Biochemist: The target is a SAV-6107-like HEPN domain-containing protein from Streptomyces, possibly just one domain of it: MPEASPTSTDMGRDVDLALALAQGRPTGPAADEVRKRLRSHIWLLVDPAEEYAKDLADSRARDIATATVDHARGLLRDQGGDPAAMLRLLGKAVYHLMRYASQVQRHGQQQ

The starting binder is a nanobody, numbered sequentially along its chain: QVQLVESGGGSVQAGGSLRLSCAASGNISSDYAMGWFRQAPGKEREGVAALSSSRGLTYYADSVKGRFTVSLDNAKNTVYLQMNSLKPEDTALYYCAAVPYLIYIAQNDAGGVAYWGQGTQVTVSA

Predicted starting complex, target first:
């Protein structure tokens, strides 16, 4: 059966968990699962975050956001490196992509 | 509306200790993490420490890890920052903050803060 899509709350909780695991216990089954879920979150967020980045009027802000999205896509292909560093990189990527993707949703829904 | 009120700041000699308190008045959702930013003169505001009691998670900046401890008294709706082994570089205005996630404090993202305290001064003399 298809699993329900994670909410922004679910993703934020995984970001915080990644931060805590990176500081304390960056290896093992719990850390492996968190890295896996964060990659899944990136997969879900990259397209809406890219849409936000392309719509930014300021060219400096657009370049930064575009580079952030590109780096996050790169993390989907990167399986190596230091386990704690990877938790922090994945968590930071999801954090930024969530903020970008929420801006698209906010503009489209009107308050 | 939520108000955060800090107390416990002051002056201390290097090596000393201080305990900051942040009392919340109003309805703070258990969905918030509570934490601390600090700003020294001429420097950007930086995240110091945070706690998500509902998740049992804490965060400490590398510069304070091992010396500072964040804790919560649920009955008083108050978060504490115990600061031990204080150094002159800990001198700053300390702000209590409510954030949706610890990452806001870890990334020095003051723009994500939902509620701020007024700030309390900590001065550490050599």
């Amino acid at each position: 059966m298809p699993e329900a899509s994670p909410t922004s709350t679910d993703m934020g909780r995984d970001v915080d968990l990644a931060l805590a695991l990176a500081q304390g216990r960056p290896t093992g089954p719990a850390a492996d699962e968190v890295r896996k879920r964060l990659r899944s979150h990136i997969w879900l967020l990259v397209d809406p975050a890219e849409e936000y980045a392309k719509d930014l009027a300021d060219s400096r802000a657009r370049d930064i956001a575009t580079a952030t999205v590109d780096h996050a896509r790169g993390l989907l292909r990167d399986q190596g490196g230091d386990p704690a560093a990877m938790l922090r990189l994945l968590g930071k990527a999801v954090y930024h992509l969530m903020r970008y993707a929420s801006q698209v949703q906010r503009h489209g829904q009107q308050q | 509306q939520v108000q955060l009120v800090e107390s416990g700041g002051g002056s201390v000699q290097a090596g000393g200790s201080l305990r900051l308190s942040c009392a919340a008045s109003g309805n703070i959702s258990s969905d918030y993490a509570m934490g601390w930013f600090r700003q020294a003169p001429g420097k950007e505001r930086e995240g110091v420490a945070a706690l998500s009691s509902s998740r049992g998670l804490t965060y400490y900046a590398d510069s304070v890890k091992g010396r500072f401890t964040v804790s919560l008294d649920n009955a008083k709706n108050t978060v504490y920052l115990q600061m031990n082994s204080l150094k002159p570089e800990d001198t700053a205005l300390y702000y209590c903050a409510a954030v949706p996630y610890l990452i806001y404090i870890a990334q020095n993202d003051a723009g994500g803060v939902a509620y701020w305290g007024q700030g309390t001064q900590v001065t550490v003399s050599a």

Where do they meet?

Structural biologist: On a helical face of the target. The binder's CDR2 lies against target Arg13, Asp16, Leu17, Leu19 and Ala20, while CDR3 spans target Gly12, Val15, Asp16, Leu19, Lys92, Tyr95 and Arg99. Every structure and outcome here is predicted, with no binding measurements behind it. Substitutions are always in the binder, and each mutant is compared with the parent sequence, the best design so far.

Biochemist: Thr58 in CDR2 grazes target Ala20 and Gln23, and Gln107 in CDR3 rests on target Lys92 and Tyr95. Is Thr58→Ser with Gln107→Met an upgrade?

Structural biologist: No, a large predicted downgrade, so the parent sequence stays. The mutant has no reliable placement on the target, leaving no contacts to explain why.

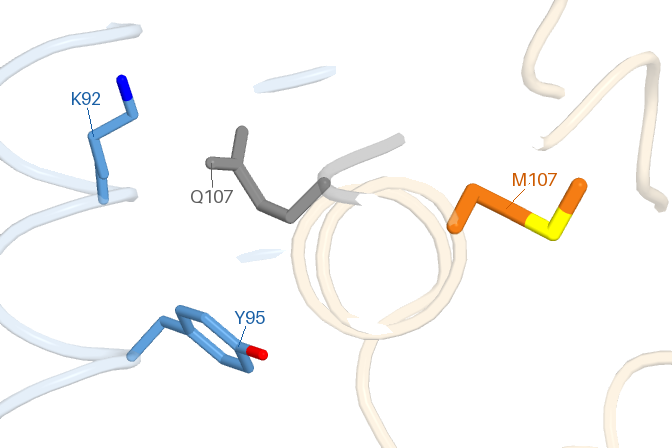
Gln107→Met overlaid on the parent's pose near target Lys92 and Tyr95, with the old side chain gray, the new one orange and target residues blue. The close-ups each come from a single predicted structure, whose polar contacts are dashed; the text counts only contacts that most of the models share.

Biochemist: In CDR3, Leu102 and Ile103 both make backbone hydrogen bonds to target Asp16. Leu102 also leans on it, and Ile103 on target Val15 and Tyr95. Rate Leu102→Met with Ile103→Tyr as positive, negative or null for predicted affinity.

Structural biologist: Positive, most likely, and this becomes the parent sequence. Met102 keeps leucine's contacts, while Tyr103 additionally reaches target Leu19 and Lys92. The ring may cover this largely nonpolar patch better, though either substitution could be responsible.

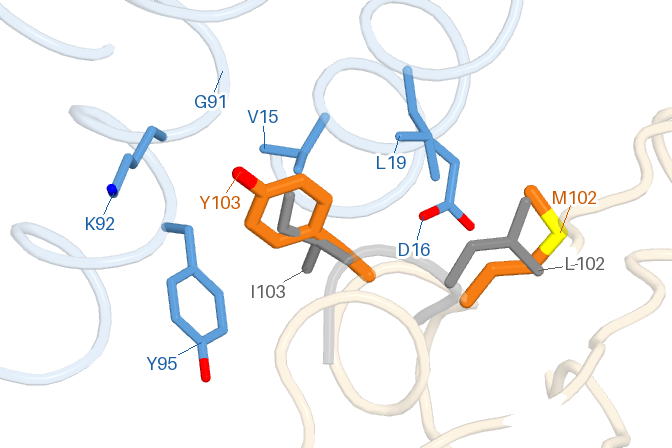
Ile103→Tyr and Leu102→Met with target Val15, Asp16, Leu19, Lys92 and Tyr95.

Biochemist: Now Thr58 has no stable contact and Gln107 lies only on target Tyr95. Does Thr58→Ser with Gln107→Met lose or gain affinity in this background?

Structural biologist: It is predicted to lose heavily, again without a trustworthy pose. The new CDR3 residues do not rescue the pair.

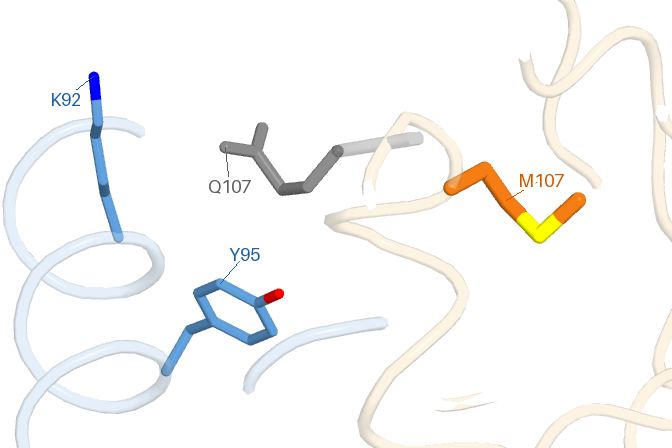
Gln107→Met overlaid on the parent's pose beside target Lys92 and Tyr95.

Biochemist: Tyr103 covers target Val15, Leu19, Lys92 and Tyr95. With Tyr103→Phe, plus Thr58→Ser at that uninvolved position, is binding tightened or loosened?

Structural biologist: Tightened, by the look of the model, and both are carried forward. Phe103 settles against target Gly12, Val15 and Tyr95, and binder Arg55 gains a salt bridge to target Asp16. Losing the hydroxyl may let the ring approach the glycine. Ser58 only skims the target, but its tolerance here makes Met107 the likelier culprit earlier.

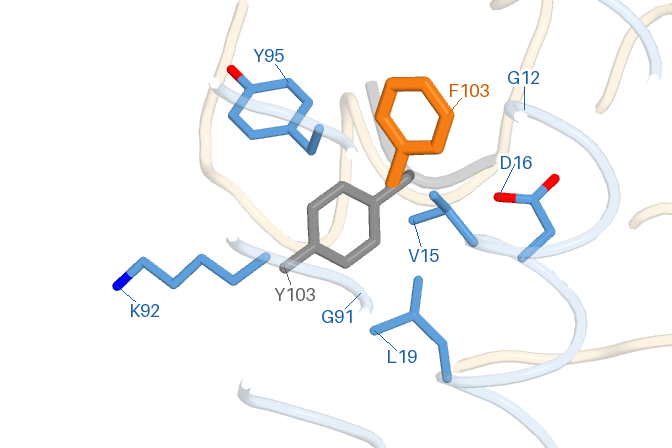
Tyr103→Phe with target Gly12, Val15, Asp16 and Tyr95.

Biochemist: Tyr101 in CDR3 lies across target Gly12, Arg13 and Asp16, beside Phe103. Characterise the binding outcome of Tyr101→Gln with Phe103→Trp.

Structural biologist: Severely impaired binding is predicted. Gln101 lets go of target Arg13. Trp103 leaves Gly12 and spreads toward target Arg88 and Lys92, and the Arg55 salt bridge disappears. Broader coverage at 103 may not repay those losses.

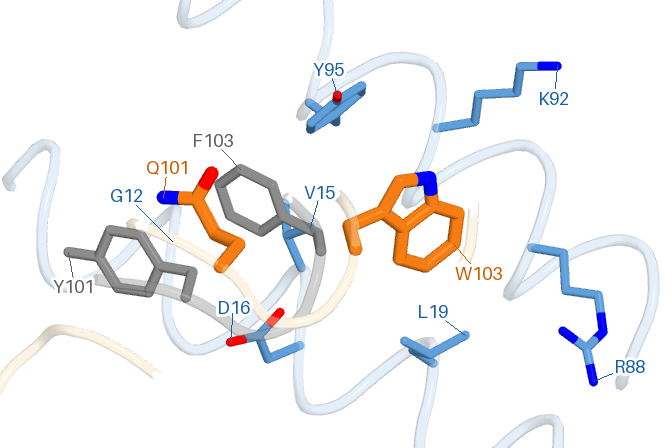
Phe103→Trp and Tyr101→Gln with target Gly12, Val15, Asp16, Arg88 and Tyr95.

Biochemist: Leu57 in CDR2 nestles against target Asp16, Leu17 and Ala20, and Phe103 against Gly12, Val15 and Tyr95. Is Leu57→Ile with Phe103→Tyr an upgrade?

Structural biologist: No, a predicted downgrade. Ile57 keeps the same partners, but Tyr103 trades target Gly12 for Leu19, and the Arg55 salt bridge goes. That fits phenylalanine suiting the spot better than tyrosine, though isoleucine may contribute.

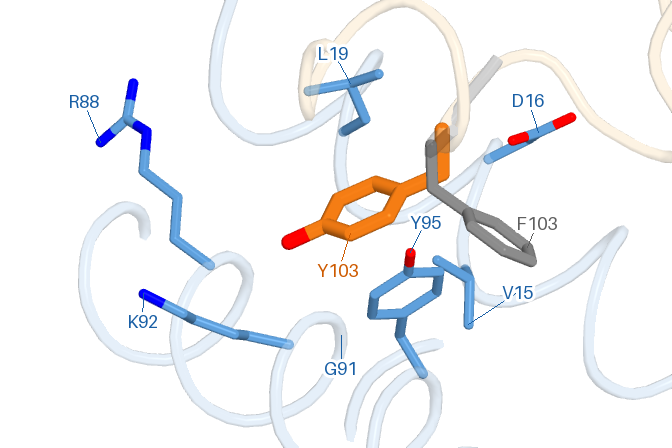
Phe103→Tyr with target Val15, Asp16, Leu19 and Tyr95.

Biochemist: Asp31 in CDR1 just brushes target Arg13. Arg55 in CDR2 lies against that arginine, despite their like charges, and pairs with target Asp16. How do you rate Asp31→Val with Arg55→Val?

Structural biologist: Strongly negative for predicted affinity. Val31 makes no lasting contact. Val55 touches Arg13 and Asp16 but cannot form a salt bridge, and binder Leu57 slips off target Asp16 and Leu17. Relieving the repulsion apparently does not compensate.

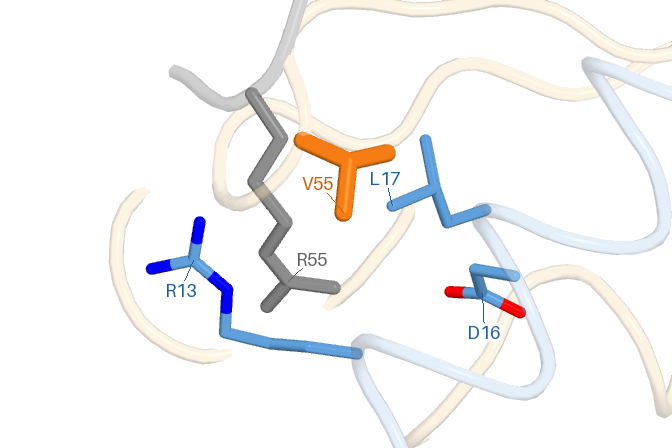
Arg55→Val with target Arg13, Asp16 and Leu17.

Biochemist: Asp109 in CDR3 hydrogen-bonds to target Tyr95 and forms a salt bridge with target Arg99, while Leu57 sits by Leu17 and Ala20. Does Leu57→Tyr with Asp109→Val lose or gain affinity?

Structural biologist: It loses a great deal in the prediction, and no dependable pose emerges. Valine cannot make aspartate's polar bonds, and tyrosine may crowd leucine's niche, but their effects are inseparable.

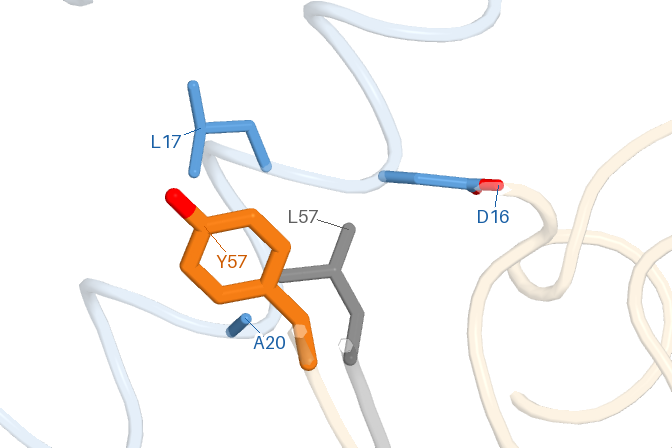
Leu57→Tyr with target Asp16, Leu17 and Ala20.

Biochemist: Arg55 and Tyr101 both touch target Arg13 and Asp16. Do Arg55→Gln and Tyr101→Pro tighten or loosen binding?

Structural biologist: They loosen it greatly, going by the model. Gln55 hydrogen-bonds to the Arg13 backbone but has no charge for Asp16, and Pro101 retains only target Gly12. Proline probably covers too little of the helix.

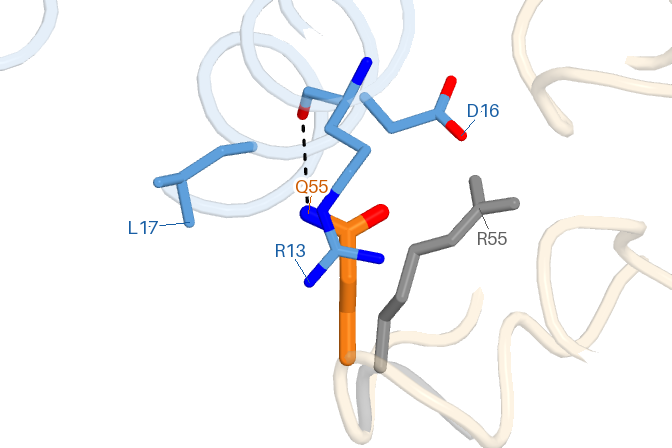
Arg55→Gln with target Arg13, Asp16 and Leu17.

Biochemist: Tyr59 in CDR2 hardly reaches target Gln23, whereas Phe103 lies on Gly12, Val15 and Tyr95 and bonds to Asp16 through its backbone. Characterise Tyr59→Ile with Phe103→Pro.

Structural biologist: Badly impaired binding is expected, with no convincing pose. Proline lacks an amide hydrogen, so it plausibly breaks the backbone bond to Asp16.

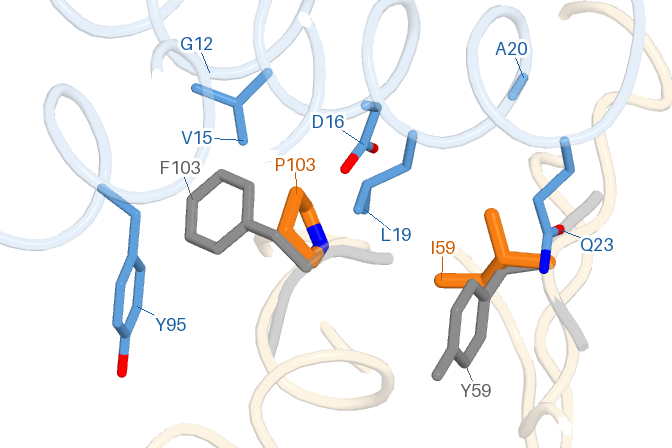
Phe103→Pro and Tyr59→Ile overlaid on the parent's pose near target Val15, Asp16, Gln23 and Tyr95.

Biochemist: Tyr104 in CDR3 has only a glancing contact with target Arg99, and Arg55 engages Arg13 and Asp16. Is Arg55→Gly with Tyr104→Pro an upgrade?

Structural biologist: No, the prediction is a downgrade. Pro104 finds target Tyr95, but Gly55 holds nothing, and binder Tyr101 loses Arg13. The missing arginine side chain is a likely cost.

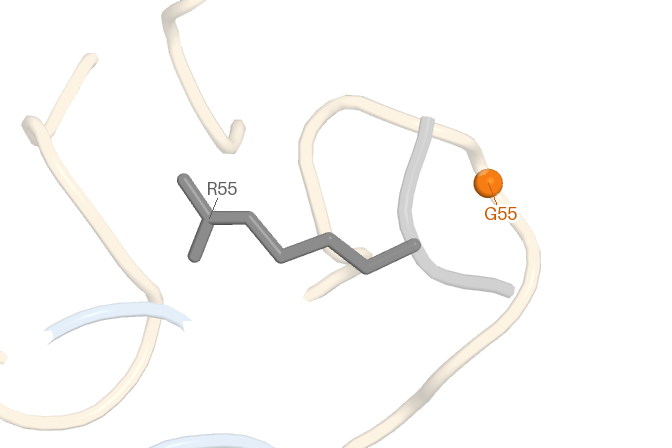
Arg55→Gly, with the old binder overlaid on the new pose and no target residue near enough to draw.

Biochemist: Tyr101 covers target Gly12, Arg13 and Asp16, and Met102 holds Asp16. How does Tyr101→Asn with Met102→Phe rate?

Structural biologist: Very negative for affinity, the model suggests. Phe102 adds target Leu19, but Asn101 touches only Val15, and binder Phe103 loses its backbone bond to Asp16. The loop seems to sit less well.

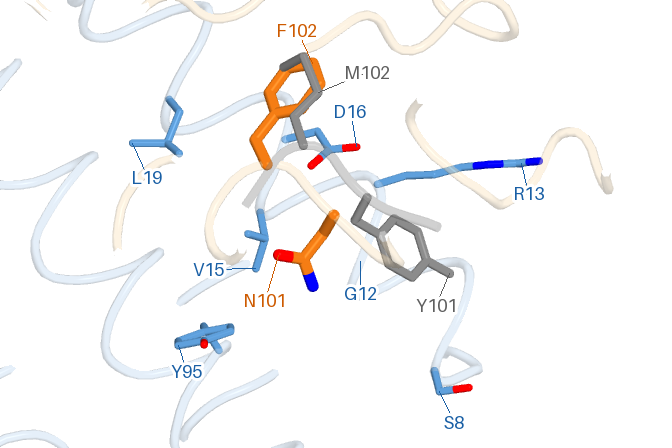
Tyr101→Asn and Met102→Phe with target Gly12, Arg13, Val15, Asp16 and Leu19.

Biochemist: With Tyr59 still at the fringe of target Gln23 and Tyr101 on Gly12, Arg13 and Asp16, does Tyr59→Arg with Tyr101→Phe lose or gain affinity?

Structural biologist: A large loss is predicted, and the binder's position is uncertain. Phenylalanine keeps the ring, so the missing hydroxyl or the new charge at 59 might matter; contacts cannot settle it.

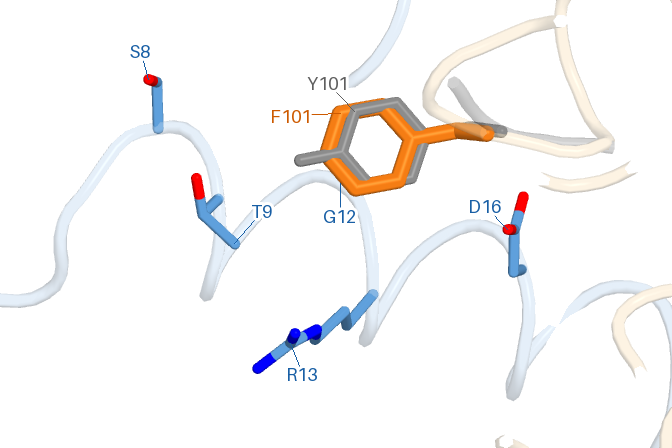
Tyr101→Phe with target Gly12, Arg13 and Asp16.

Biochemist: Asp31 skims target Arg13, which Tyr101 also contacts. With Asp31→Lys and Tyr101→Asn, is binding tightened or loosened?

Structural biologist: Much loosened, as modelled. Lys31 finds no stable partner, and Asn101 touches only target Gly12 and Val15. Phe103 again loses its backbone bond to Asp16. Both Asn101 mutants share that loss, suggesting asparagine supports the loop poorly.

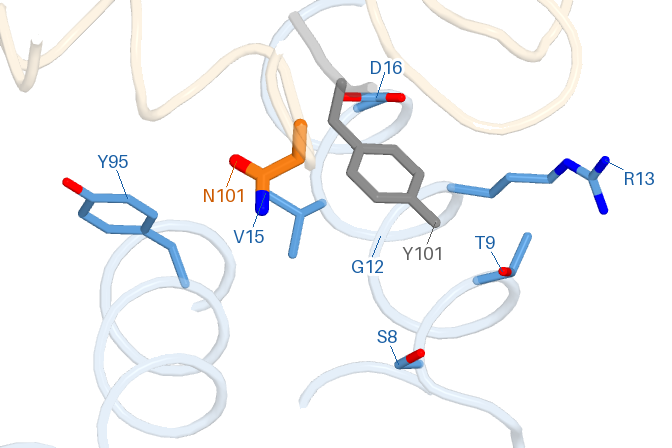
Tyr101→Asn with target Gly12, Arg13, Val15 and Asp16.

Biochemist: Ala106 in CDR3 touches target Leu19, and Phe103 sits among Gly12, Val15 and Tyr95. Characterise Phe103→His with Ala106→Phe.

Structural biologist: Improved binding is predicted, giving a new parent sequence. His103 keeps phenylalanine's contacts and adds a side-chain hydrogen bond to target Asp16. Phe106 scarcely meets Leu19, while binder Tyr59 now lies on Leu19 and hydrogen-bonds to target Arg88. The Arg55 salt bridge is lost, so it is evidently dispensable. A compact polar ring plausibly suits a nonpolar patch bordered by aspartate, although Phe106 may share the credit.

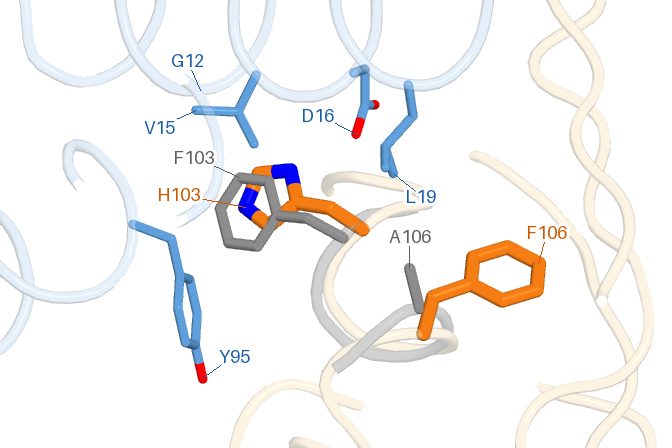
Phe103→His and Ala106→Phe with target Gly12, Val15, Asp16, Leu19 and Tyr95.

Biochemist: Gln107 rests on target Tyr95, and Tyr101 remains on Gly12, Arg13 and Asp16. Is Tyr101→Thr with Gln107→Tyr an upgrade?

Structural biologist: No, a steep predicted downgrade. Thr101 loses target Arg13. Tyr107 reaches Val15, Leu19 and Lys92, but the binder shifts and Tyr59 leaves target Arg88. The larger ring may win its contacts by displacing others.

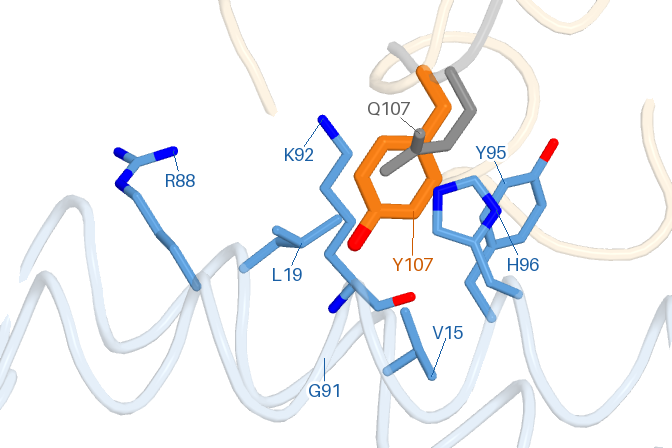
Gln107→Tyr with target Val15, Leu19, Arg88, Lys92 and Tyr95.

Biochemist: Arg55 now lies along target Arg13 and hydrogen-bonds to its backbone, while Met102 holds Asp16. Rate Arg55→Lys with Met102→Val.

Structural biologist: Sharply negative for predicted affinity, with no credible pose. Keeping the charge at 55 is not enough in this pair. Lysine lacks arginine's flat guanidinium group, and branched valine might distort the backbone beside Asp16.

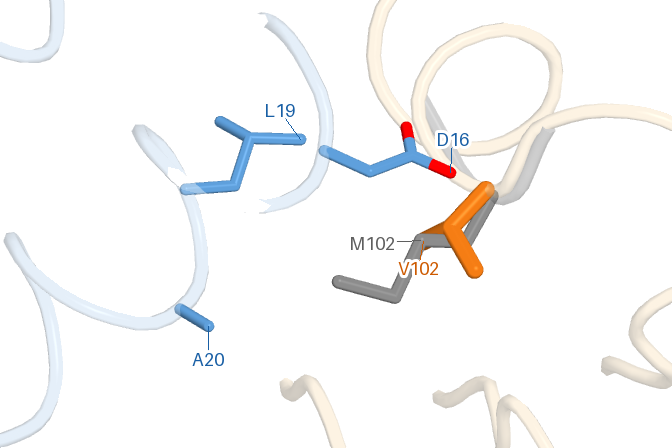
Met102→Val with target Asp16, Leu19 and Ala20.

Biochemist: Tyr59 contacts target Leu19, Gln23 and Arg88, and His103 bonds to Asp16 through both backbone and side chain. Does Tyr59→Trp with His103→Ile lose or gain affinity?

Structural biologist: It is expected to lose substantially. Trp59 keeps only Gln23, and Ile103 gives up Gly12 and the side-chain bond. The Arg55 salt bridge returns, but apparently cannot offset the lost hydrogen bonds and packing.

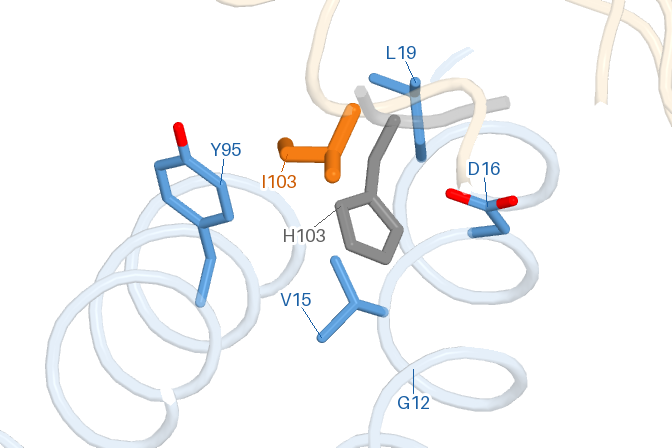
His103→Ile with target Gly12, Val15, Asp16, Leu19 and Tyr95.

Biochemist: Which design comes out best?

Structural biologist: The one carrying Thr58→Ser, Leu102→Met, Ile103→His and Ala106→Phe. It has a confidently modelled interface and is predicted to bind far better than the start: QVQLVESGGGSVQAGGSLRLSCAASGNISSDYAMGWFRQAPGKEREGVAALSSSRGLSYYADSVKGRFTVSLDNAKNTVYLQMNSLKPEDTALYYCAAVPYMHYIFQNDAGGVAYWGQGTQVTVSA

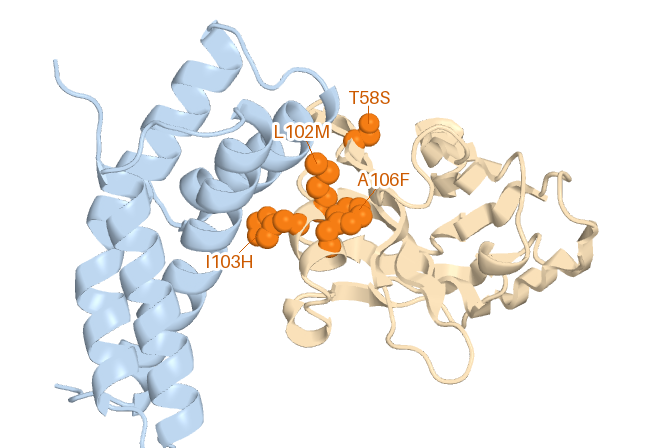
The final complex, with the target pale blue, the binder pale orange and side chains that differ from the start as orange spheres.

Biochemist: What does this target want from a binder?

Structural biologist: The predictions favor a CDR3 anchored on target Asp16 through the backbone at 102 and 103. Position 103 does best with a modest ring against target Gly12, Val15 and Tyr95, especially histidine, which also bonds to Asp16. They favor methionine at 102 and tyrosine at 101, across target Gly12, Arg13 and Asp16. Binder Gln107 and Asp109 hold target Tyr95, with Asp109 also pairing with Arg99.

In CDR2 they favor arginine at 55 along target Arg13, leucine at 57 against Leu17 and Ala20, and tyrosine at 59 reaching Leu19 and Arg88. In CDR1, Asp31 offers Arg13 an opposite charge.

They disfavor replacing Tyr101, Arg55 or Tyr59, putting proline or tryptophan at 103, and putting methionine or tyrosine at 107. Because substitutions came in pairs, each preference is an inference, but extra contacts seem a poor trade for disturbing the hold on the helix around Asp16.